# Side-chain replacements in a nanobody against a Nocardioides NTF2 family protein

A phenylalanine lay on a β-strand of the target, an aromatic ring in a site that mixed valines with arginines. The target was a nuclear transport factor 2 (NTF2) family protein from Nocardioides, possibly a single domain of it, and the binder was a nanobody.

Target sequence: MGQQAEIERRVARLYAEYARAVDDGDLVALRAMVADDVVITRGGETFPGVEEFMAVYQGVVDAGVPCQHAVTGLLVDATPGGGLRVRAYFRALFFDATGTRLVVGRYDDDLVEVDGHLRFAHKRNLVERVVALPASSI

Starting nanobody: EVQLVESGGGLVQPGGSLRLSCTASGMLFYIEAMGWYRQAPGNQRELAATIDRDDSTNYADSVKGRFTISRDKNTVYLQMNSLKPEDTAVYYCHLEFYDEIGTLKDYWGQGTQVTVSS

Predicted starting complex, target first:
Amino acid sequence: MGQQAEIERRVARLYAEYARAVDDGDLVALRAMVADDVVITRGGETFPGVEEFMAVYQGVVDAGVPCQHAVTGLLVDATPGGGLRVRAYFRALFFDATGTRLVVGRYDDDLVEVDGHLRFAHKRNLVERVVALPASSI
Amino acid sequence: EVQLVESGGGLVQPGGSLRLSCTASGMLFYIEAMGWYRQAPGNQRELAATIDRDDSTNYADSVKGRFTISRDKNTVYLQMNSLKPEDTAVYYCHLEFYDEIGTLKDYWGQGTQVTVSS
């Protein structure tokens, strides 16, 4: 009970730091959040390795579109072998010059602990819907 | 990268049937729509049929009642019945999708020939 609450607090902090790092383009912070053998699943495909993981977020930075990610509804479950499975919702606003887009989806991630720090072992990003807002809307 | 693989074209007699398929693969974050456009020699590429993520369909008047579009995940199918010589064209798969940051993009297949001739 206290152990589960502590784990959930540490997970919540990781996802807050992740969202801020993505929004700020802080690739150094993002790299520090991943295990050496990290895997990322996105766009229906799975890519092993830190280089493939970091290329995703380099692409976000290179696009140069201001954004804000919100992560909610975190559920944390222990896995066999001592890791964690985390399920969450995300919403990301992208403030493009031609209009704002809202990307809605889920994370379904595996975490491991490395030297006292939680790190992504497998990040699974599922985009479920994109809502395009006209430039005259908020 | 995004790829489209088309199949199902060929030569058929008038009144015959063909079934086209197109499978999208690659970094497909949110497919908005898939469909088929066709181009006969000397003509502009024109809509034949589209289907969106909510399974809403749209057909050109010239194919209504004869063509049926359907979707299974990242694969779109065009069932073409009661084919006529005027259906002879190259049929191009078309994909609209949003990338991970919400930018709308589109891709075209390489095209598959459909020939309706006796």

All structures and outcomes here were computed from models of the interface, and none was measured. Residues are numbered sequentially along each chain, without an antibody numbering scheme.

In the starting design, which served as the first lead, CDR1 residues Met27, Phe29 and Tyr30 covered the target around Arg42 and Val127. Asp54 in CDR2 formed a salt bridge with target Arg129, while CDR3 reached target Arg42, Phe94, Arg101 and Val130.

## Trial 1: p.Tyr30Trp/p.Asp54Thr

The pair p.Tyr30Trp/p.Asp54Thr ranked worse than the starting design and was dropped. Binder Tyr30 had lain along target residues Val127 to Val130, and Asp54 had paired with target Arg129. The variant could not be placed reliably. Either the larger ring or the missing negative charge could have been responsible.

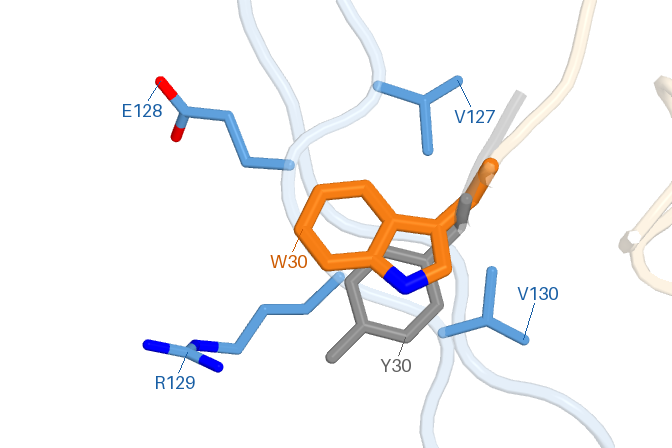
The p.Tyr30Trp replacement, with the old side chain in gray, the new one in orange, and target Val127, Glu128, Arg129 and Val130 in blue. Only one of the repeated predictions is pictured each time, with dashes for its possible hydrogen bonds; the text counts only contacts that most of the models share.

## Trial 2: p.Gly26His/p.Thr103Phe

With p.Gly26His/p.Thr103Phe, the nanobody came out behind in the prediction, so the starting design stayed. Binder Gly26 had only grazed target Gly43 and Glu45, and binder Thr103 had hydrogen-bonded to target Arg101. Both replacements added bulky rings, which may have crowded the interface, but no dependable pose emerged to show this.

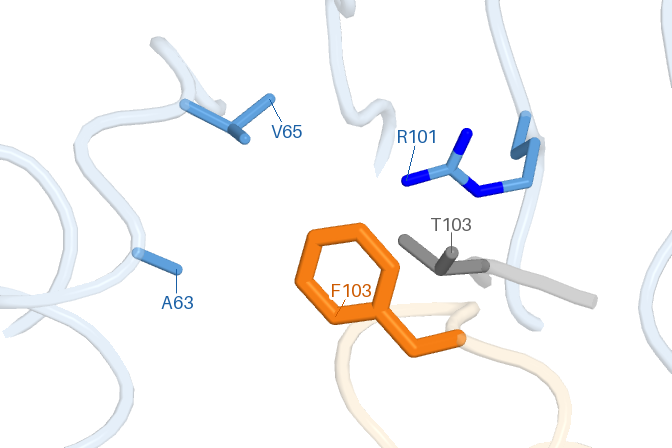
The p.Thr103Phe replacement beside target Ala63, Val65 and Arg101.

## Trial 3: p.Phe29Arg/p.Ile101Leu

The combination p.Phe29Arg/p.Ile101Leu was predicted to impair binding severely and was discarded. Binder Phe29 had rested against target Arg42, Gly43 and Val127, and binder Ile101 against target Phe94. The new arrangement was uncertain. Repulsion between the introduced arginine and target Arg42 was plausible, although leucine's different branching might also have contributed.

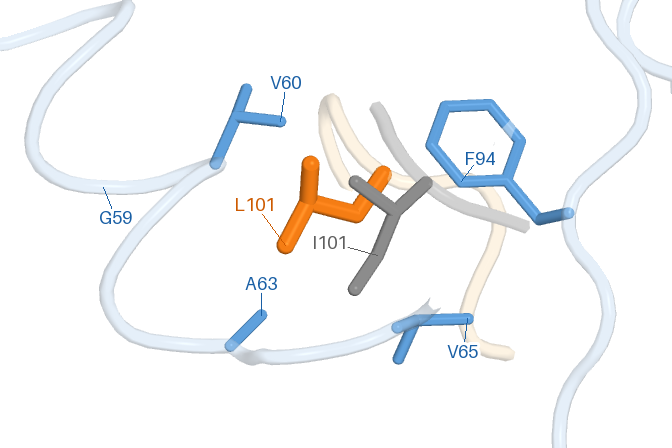
The p.Ile101Leu replacement, overlaid on the earlier pose, with target Gly59, Val60, Ala63, Val65 and Phe94.

## Trial 4: p.Gly26Pro/p.Ile101Asn

By the model, p.Gly26Pro/p.Ile101Asn was less likely to bind than the starting design, which remained the current lead. The variant had no well-defined position on the target. Asparagine put a polar amide where isoleucine had met target Phe94, and proline restricted the binder's backbone near target Gly43. Their effects could not be separated.

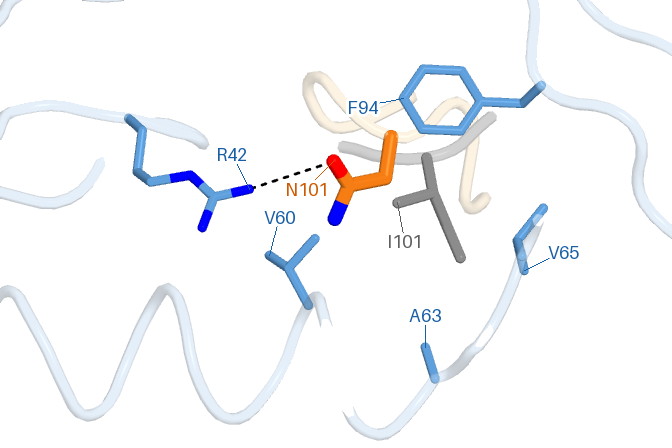
The p.Ile101Asn replacement with target Arg42, Val60, Ala63, Val65 and Phe94.

## Trial 5: p.Phe29Leu

The replacement p.Phe29Leu ranked better and became the current lead. Whereas phenylalanine had touched target Arg42, Gly43 and Val127, leucine settled against target Val103 and Val127. Its neighbors adjusted too: binder Gly26 gained a backbone hydrogen bond to target Arg42, binder Leu28 met target Gly43, and binder Met27 exchanged target Phe47 for Val56. A smaller aliphatic side chain apparently fitted the valines well and let the loop reseat.

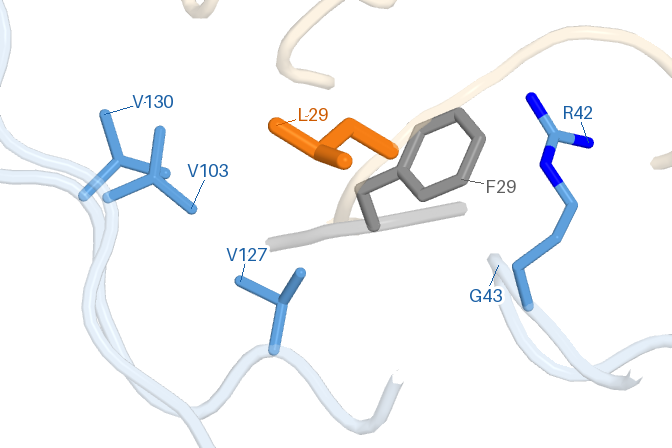
The p.Phe29Leu replacement among target Arg42, Gly43, Val103, Val127 and Val130.

## Trial 6: p.Thr103Lys

Introducing p.Thr103Lys was predicted to be tolerated, leaving the ranking about level, and it was not adopted. Threonine's hydrogen bond to target Arg101 gave way to packing by lysine, and binder Gly26 lost its bond to target Arg42. Perhaps the new packing compensated, or neither bond was decisive.

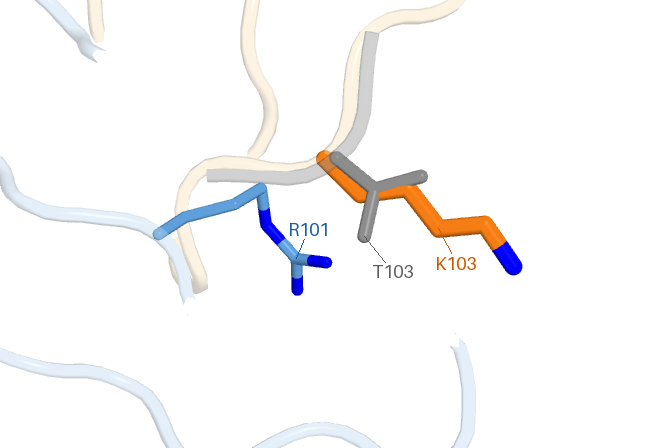
The p.Thr103Lys replacement next to target Arg101.

## Trial 7: p.Leu28Thr

The p.Leu28Thr variant came out far behind in the prediction and was set aside. Leucine had leaned on target Gly43, and with threonine the model found no trustworthy pose. That modest contact hardly explained so large a loss, although a shorter, more polar side chain may have supported the loop poorly.

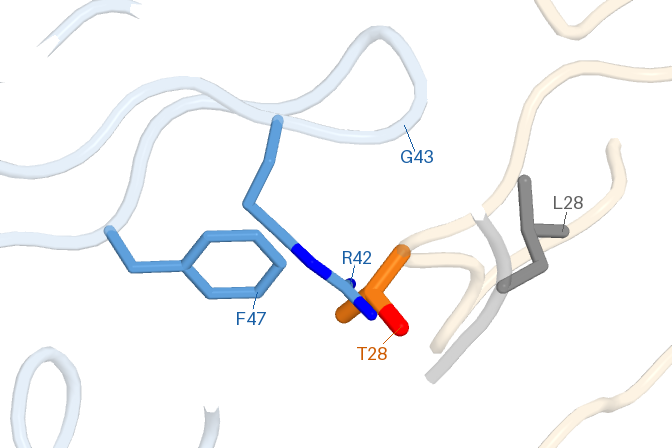
The p.Leu28Thr replacement, overlaid on the earlier pose, with target Arg42, Gly43 and Phe47.

## Trial 8: p.Leu28Ile/p.Ile101Val

Together, p.Leu28Ile/p.Ile101Val were predicted to improve binding, and both joined Leu29 in the current lead. Binder Ile28 only brushed target Arg42 and Gly43, where leucine had packed against the glycine. Binder Ile101 had by now been contacting target Ala63, Val65 and Phe94, with a backbone hydrogen bond to target Arg101. Valine kept all of these and added target Val60. This suggested a snugger fit in the hydrophobic patch, but neither replacement was tested alone.

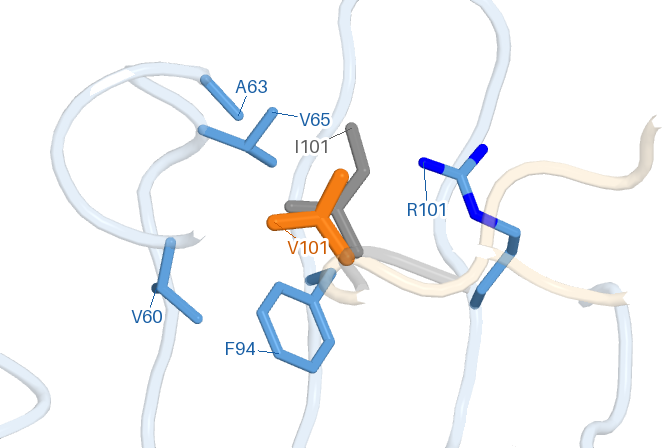
The p.Ile101Val replacement with target Val60, Ala63, Val65, Phe94 and Arg101.

## Trial 9: p.Leu29Gly

On its own, p.Leu29Gly ranked worse, and leucine was retained. Glycine made a main-chain hydrogen bond with target Gly43 but gave up the packing against target Val103 and Val127. Binder Tyr30 also lost touch with target Arg129 and Val130, and binder Gly26 lost its bond to target Arg42. The new bond seemingly could not repay the missing hydrophobic contact.

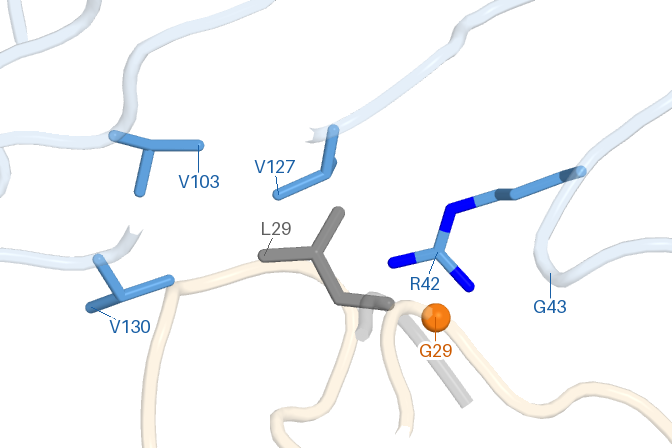
The p.Leu29Gly replacement near target Arg42, Gly43, Val103, Val127 and Val130.

## Trial 10: p.Leu29Pro

At the same position, p.Leu29Pro was predicted to be highly damaging and was rejected. In place of leucine's packing on the valines, proline merely skimmed target Arg42, Gly43 and Val127. The binder also lost the Gly26 bond to target Arg42, the Met27 contact with target Ala55 and the framework Asn74 contact with target Gly44. Proline may have fared worse than glycine because it distorted the backbone as well.

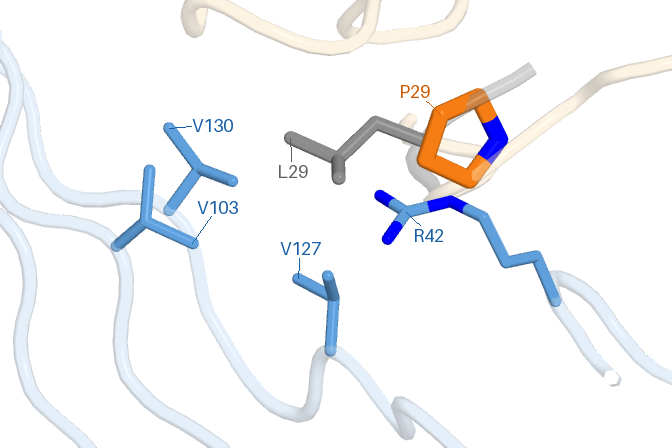
The p.Leu29Pro replacement with target Arg42, Val103, Val127 and Val130.

## Trial 11: p.Met27Tyr/p.Ile28Thr

The pair p.Met27Tyr/p.Ile28Thr ranked far worse, leaving the current lead unchanged. Methionine had lain against target Ala55 and Val56, whereas tyrosine met target Arg42, Phe47 and Val56 and hydrogen-bonded to Glu52. Threonine kept isoleucine's glancing contacts. Elsewhere, binder Gly26 lost its bond to target Arg42, and binder Arg53 its packing against target Arg129. Since Thr28 had already been damaging alone, tyrosine could not be assigned the blame.

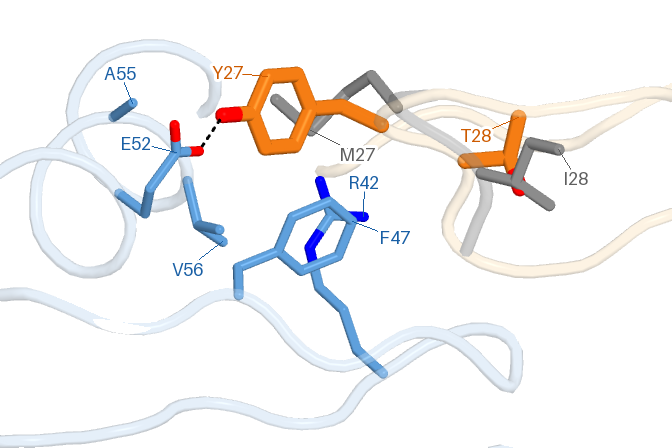
The p.Met27Tyr/p.Ile28Thr replacements with target Arg42, Phe47, Glu52, Ala55 and Val56.

## Trial 12: p.Glu96Leu

With p.Glu96Leu, the nanobody came out about even in the prediction, and glutamate stayed. Neither side chain at this CDR3 position touched the target consistently, which probably explained why removing a charge mattered so little.

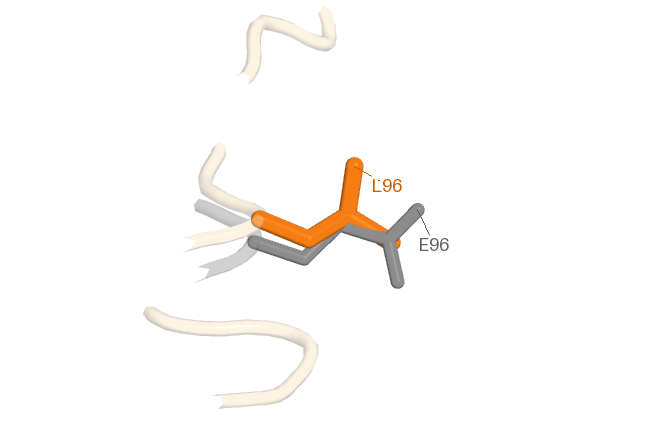
The p.Glu96Leu replacement, with no target residue near enough to be drawn.

## Trial 13: p.Val101Asp/p.Thr103Asn

The model made p.Val101Asp/p.Thr103Asn much less likely to bind, and neither replacement was kept. Binder Val101 had occupied the hydrophobic patch around target Phe94, and binder Thr103 had bonded to target Arg101. The variant lacked a reliable pose. Burying a carboxylate among nonpolar groups is costly, making aspartate a reasonable suspect, though asparagine may have shared responsibility.

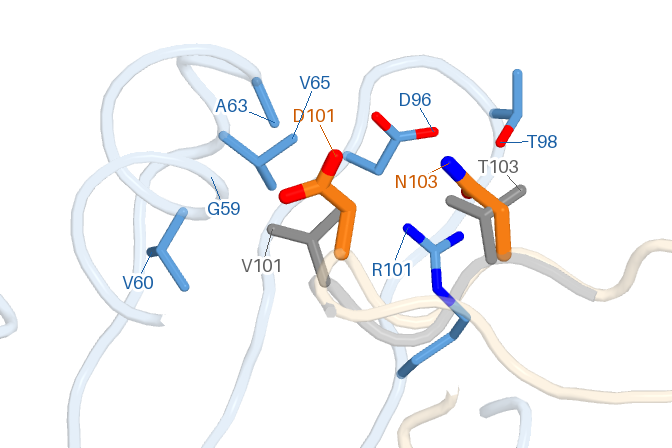
The p.Val101Asp/p.Thr103Asn replacements, overlaid on the earlier pose, with target residues including Val60, Ala63, Val65, Asp96 and Arg101.

## Trial 14: p.Gly102Asn

The replacement p.Gly102Asn was predicted to impair binding greatly and was not carried forward. Glycine's backbone had hydrogen-bonded to target Arg101. Asparagine bonded instead to the backbone of target Gly59, and the nanobody sat differently. The original arrangement may have been unable to house a polar side chain of that size.

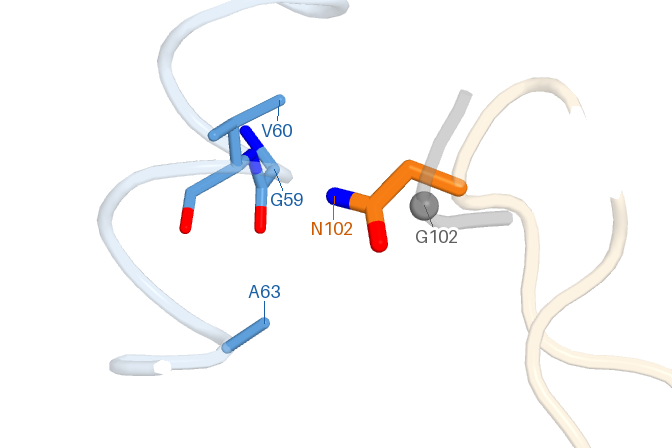
The p.Gly102Asn replacement, with the earlier binder overlaid on the new pose, beside target Gly59, Val60 and Ala63.

## Trial 15: p.Tyr98Leu

The p.Tyr98Leu variant ranked far worse, so tyrosine remained. Its ring had rested on target Val130, and without it the complex became uncertain. Leucine is hydrophobic too, so the ring's reach or flat shape probably mattered, either at the interface or in supporting CDR3.

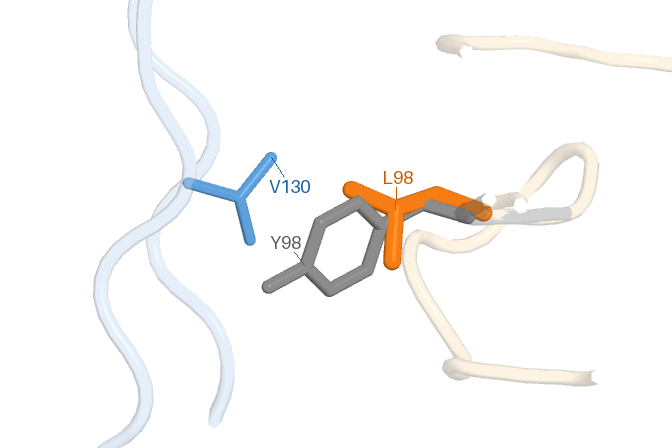
The p.Tyr98Leu replacement beside target Val130.

## Trial 16: p.Gly102Ala

The replacement p.Gly102Ala came out ahead in the prediction and entered the current lead. Alanine preserved the backbone hydrogen bond to target Arg101 and added packing against target Phe94 and Arg101, although binder Asn74 lost contact with target Gly44. A methyl group apparently filled a small space that had not suited asparagine.

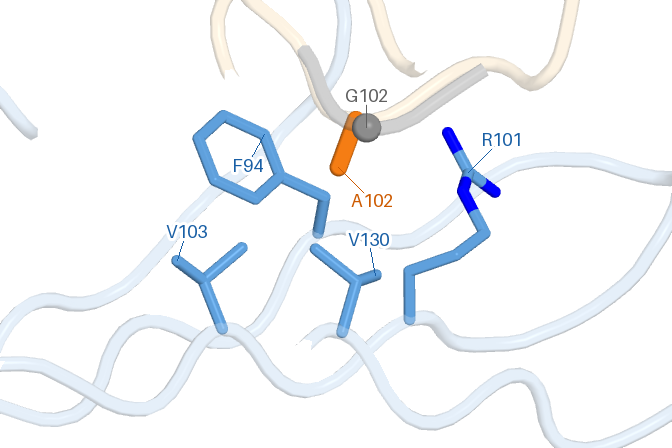
The p.Gly102Ala replacement with target Phe94, Arg101, Val103 and Val130.

## The design with p.Leu28Ile/p.Phe29Leu/p.Ile101Val/p.Gly102Ala

The best design overall carried these four replacements. It ranked far better than the start, and its interface was predicted with confidence.

Final nanobody: EVQLVESGGGLVQPGGSLRLSCTASGMILYIEAMGWYRQAPGNQRELAATIDRDDSTNYADSVKGRFTISRDKNTVYLQMNSLKPEDTAVYYCHLEFYDEVATLKDYWGQGTQVTVSS

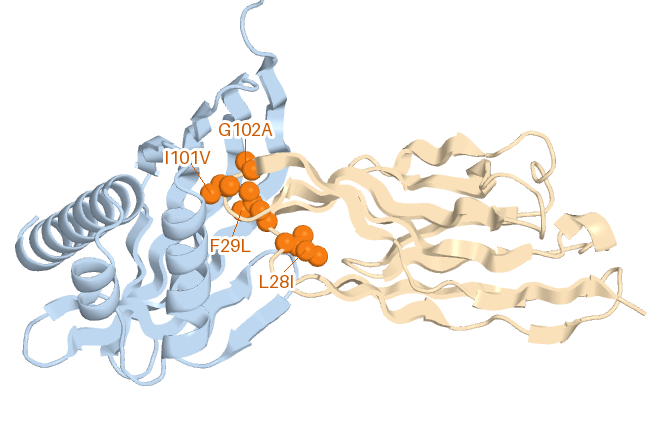
The whole final complex, with the target in pale blue, the binder in pale orange and the side chains that differ from the start as orange spheres.

## What this target wanted from a binder

The predictions favored compact hydrophobic side chains on the target's nonpolar patches. Binder Leu29 suited target Val103 and Val127, binder Val101 sat among target Val60, Ala63, Val65 and Phe94, and binder Ala102 fitted against target Phe94 and Arg101. They also favored aromatic Tyr98 against target Val130, and leucine or isoleucine at binder position 28.

Binder Met27, Tyr30 and Asp54, the last paired with target Arg129, remained at the interface, although none was tested alone. Binder position 96 tolerated leucine, and position 103 tolerated lysine.

The predictions disfavored threonine at binder position 28, glycine or proline at 29, leucine at 98 and asparagine at 102. Arginine at 29 and polar residues at 101 also appeared best avoided, though that evidence came only from paired replacements.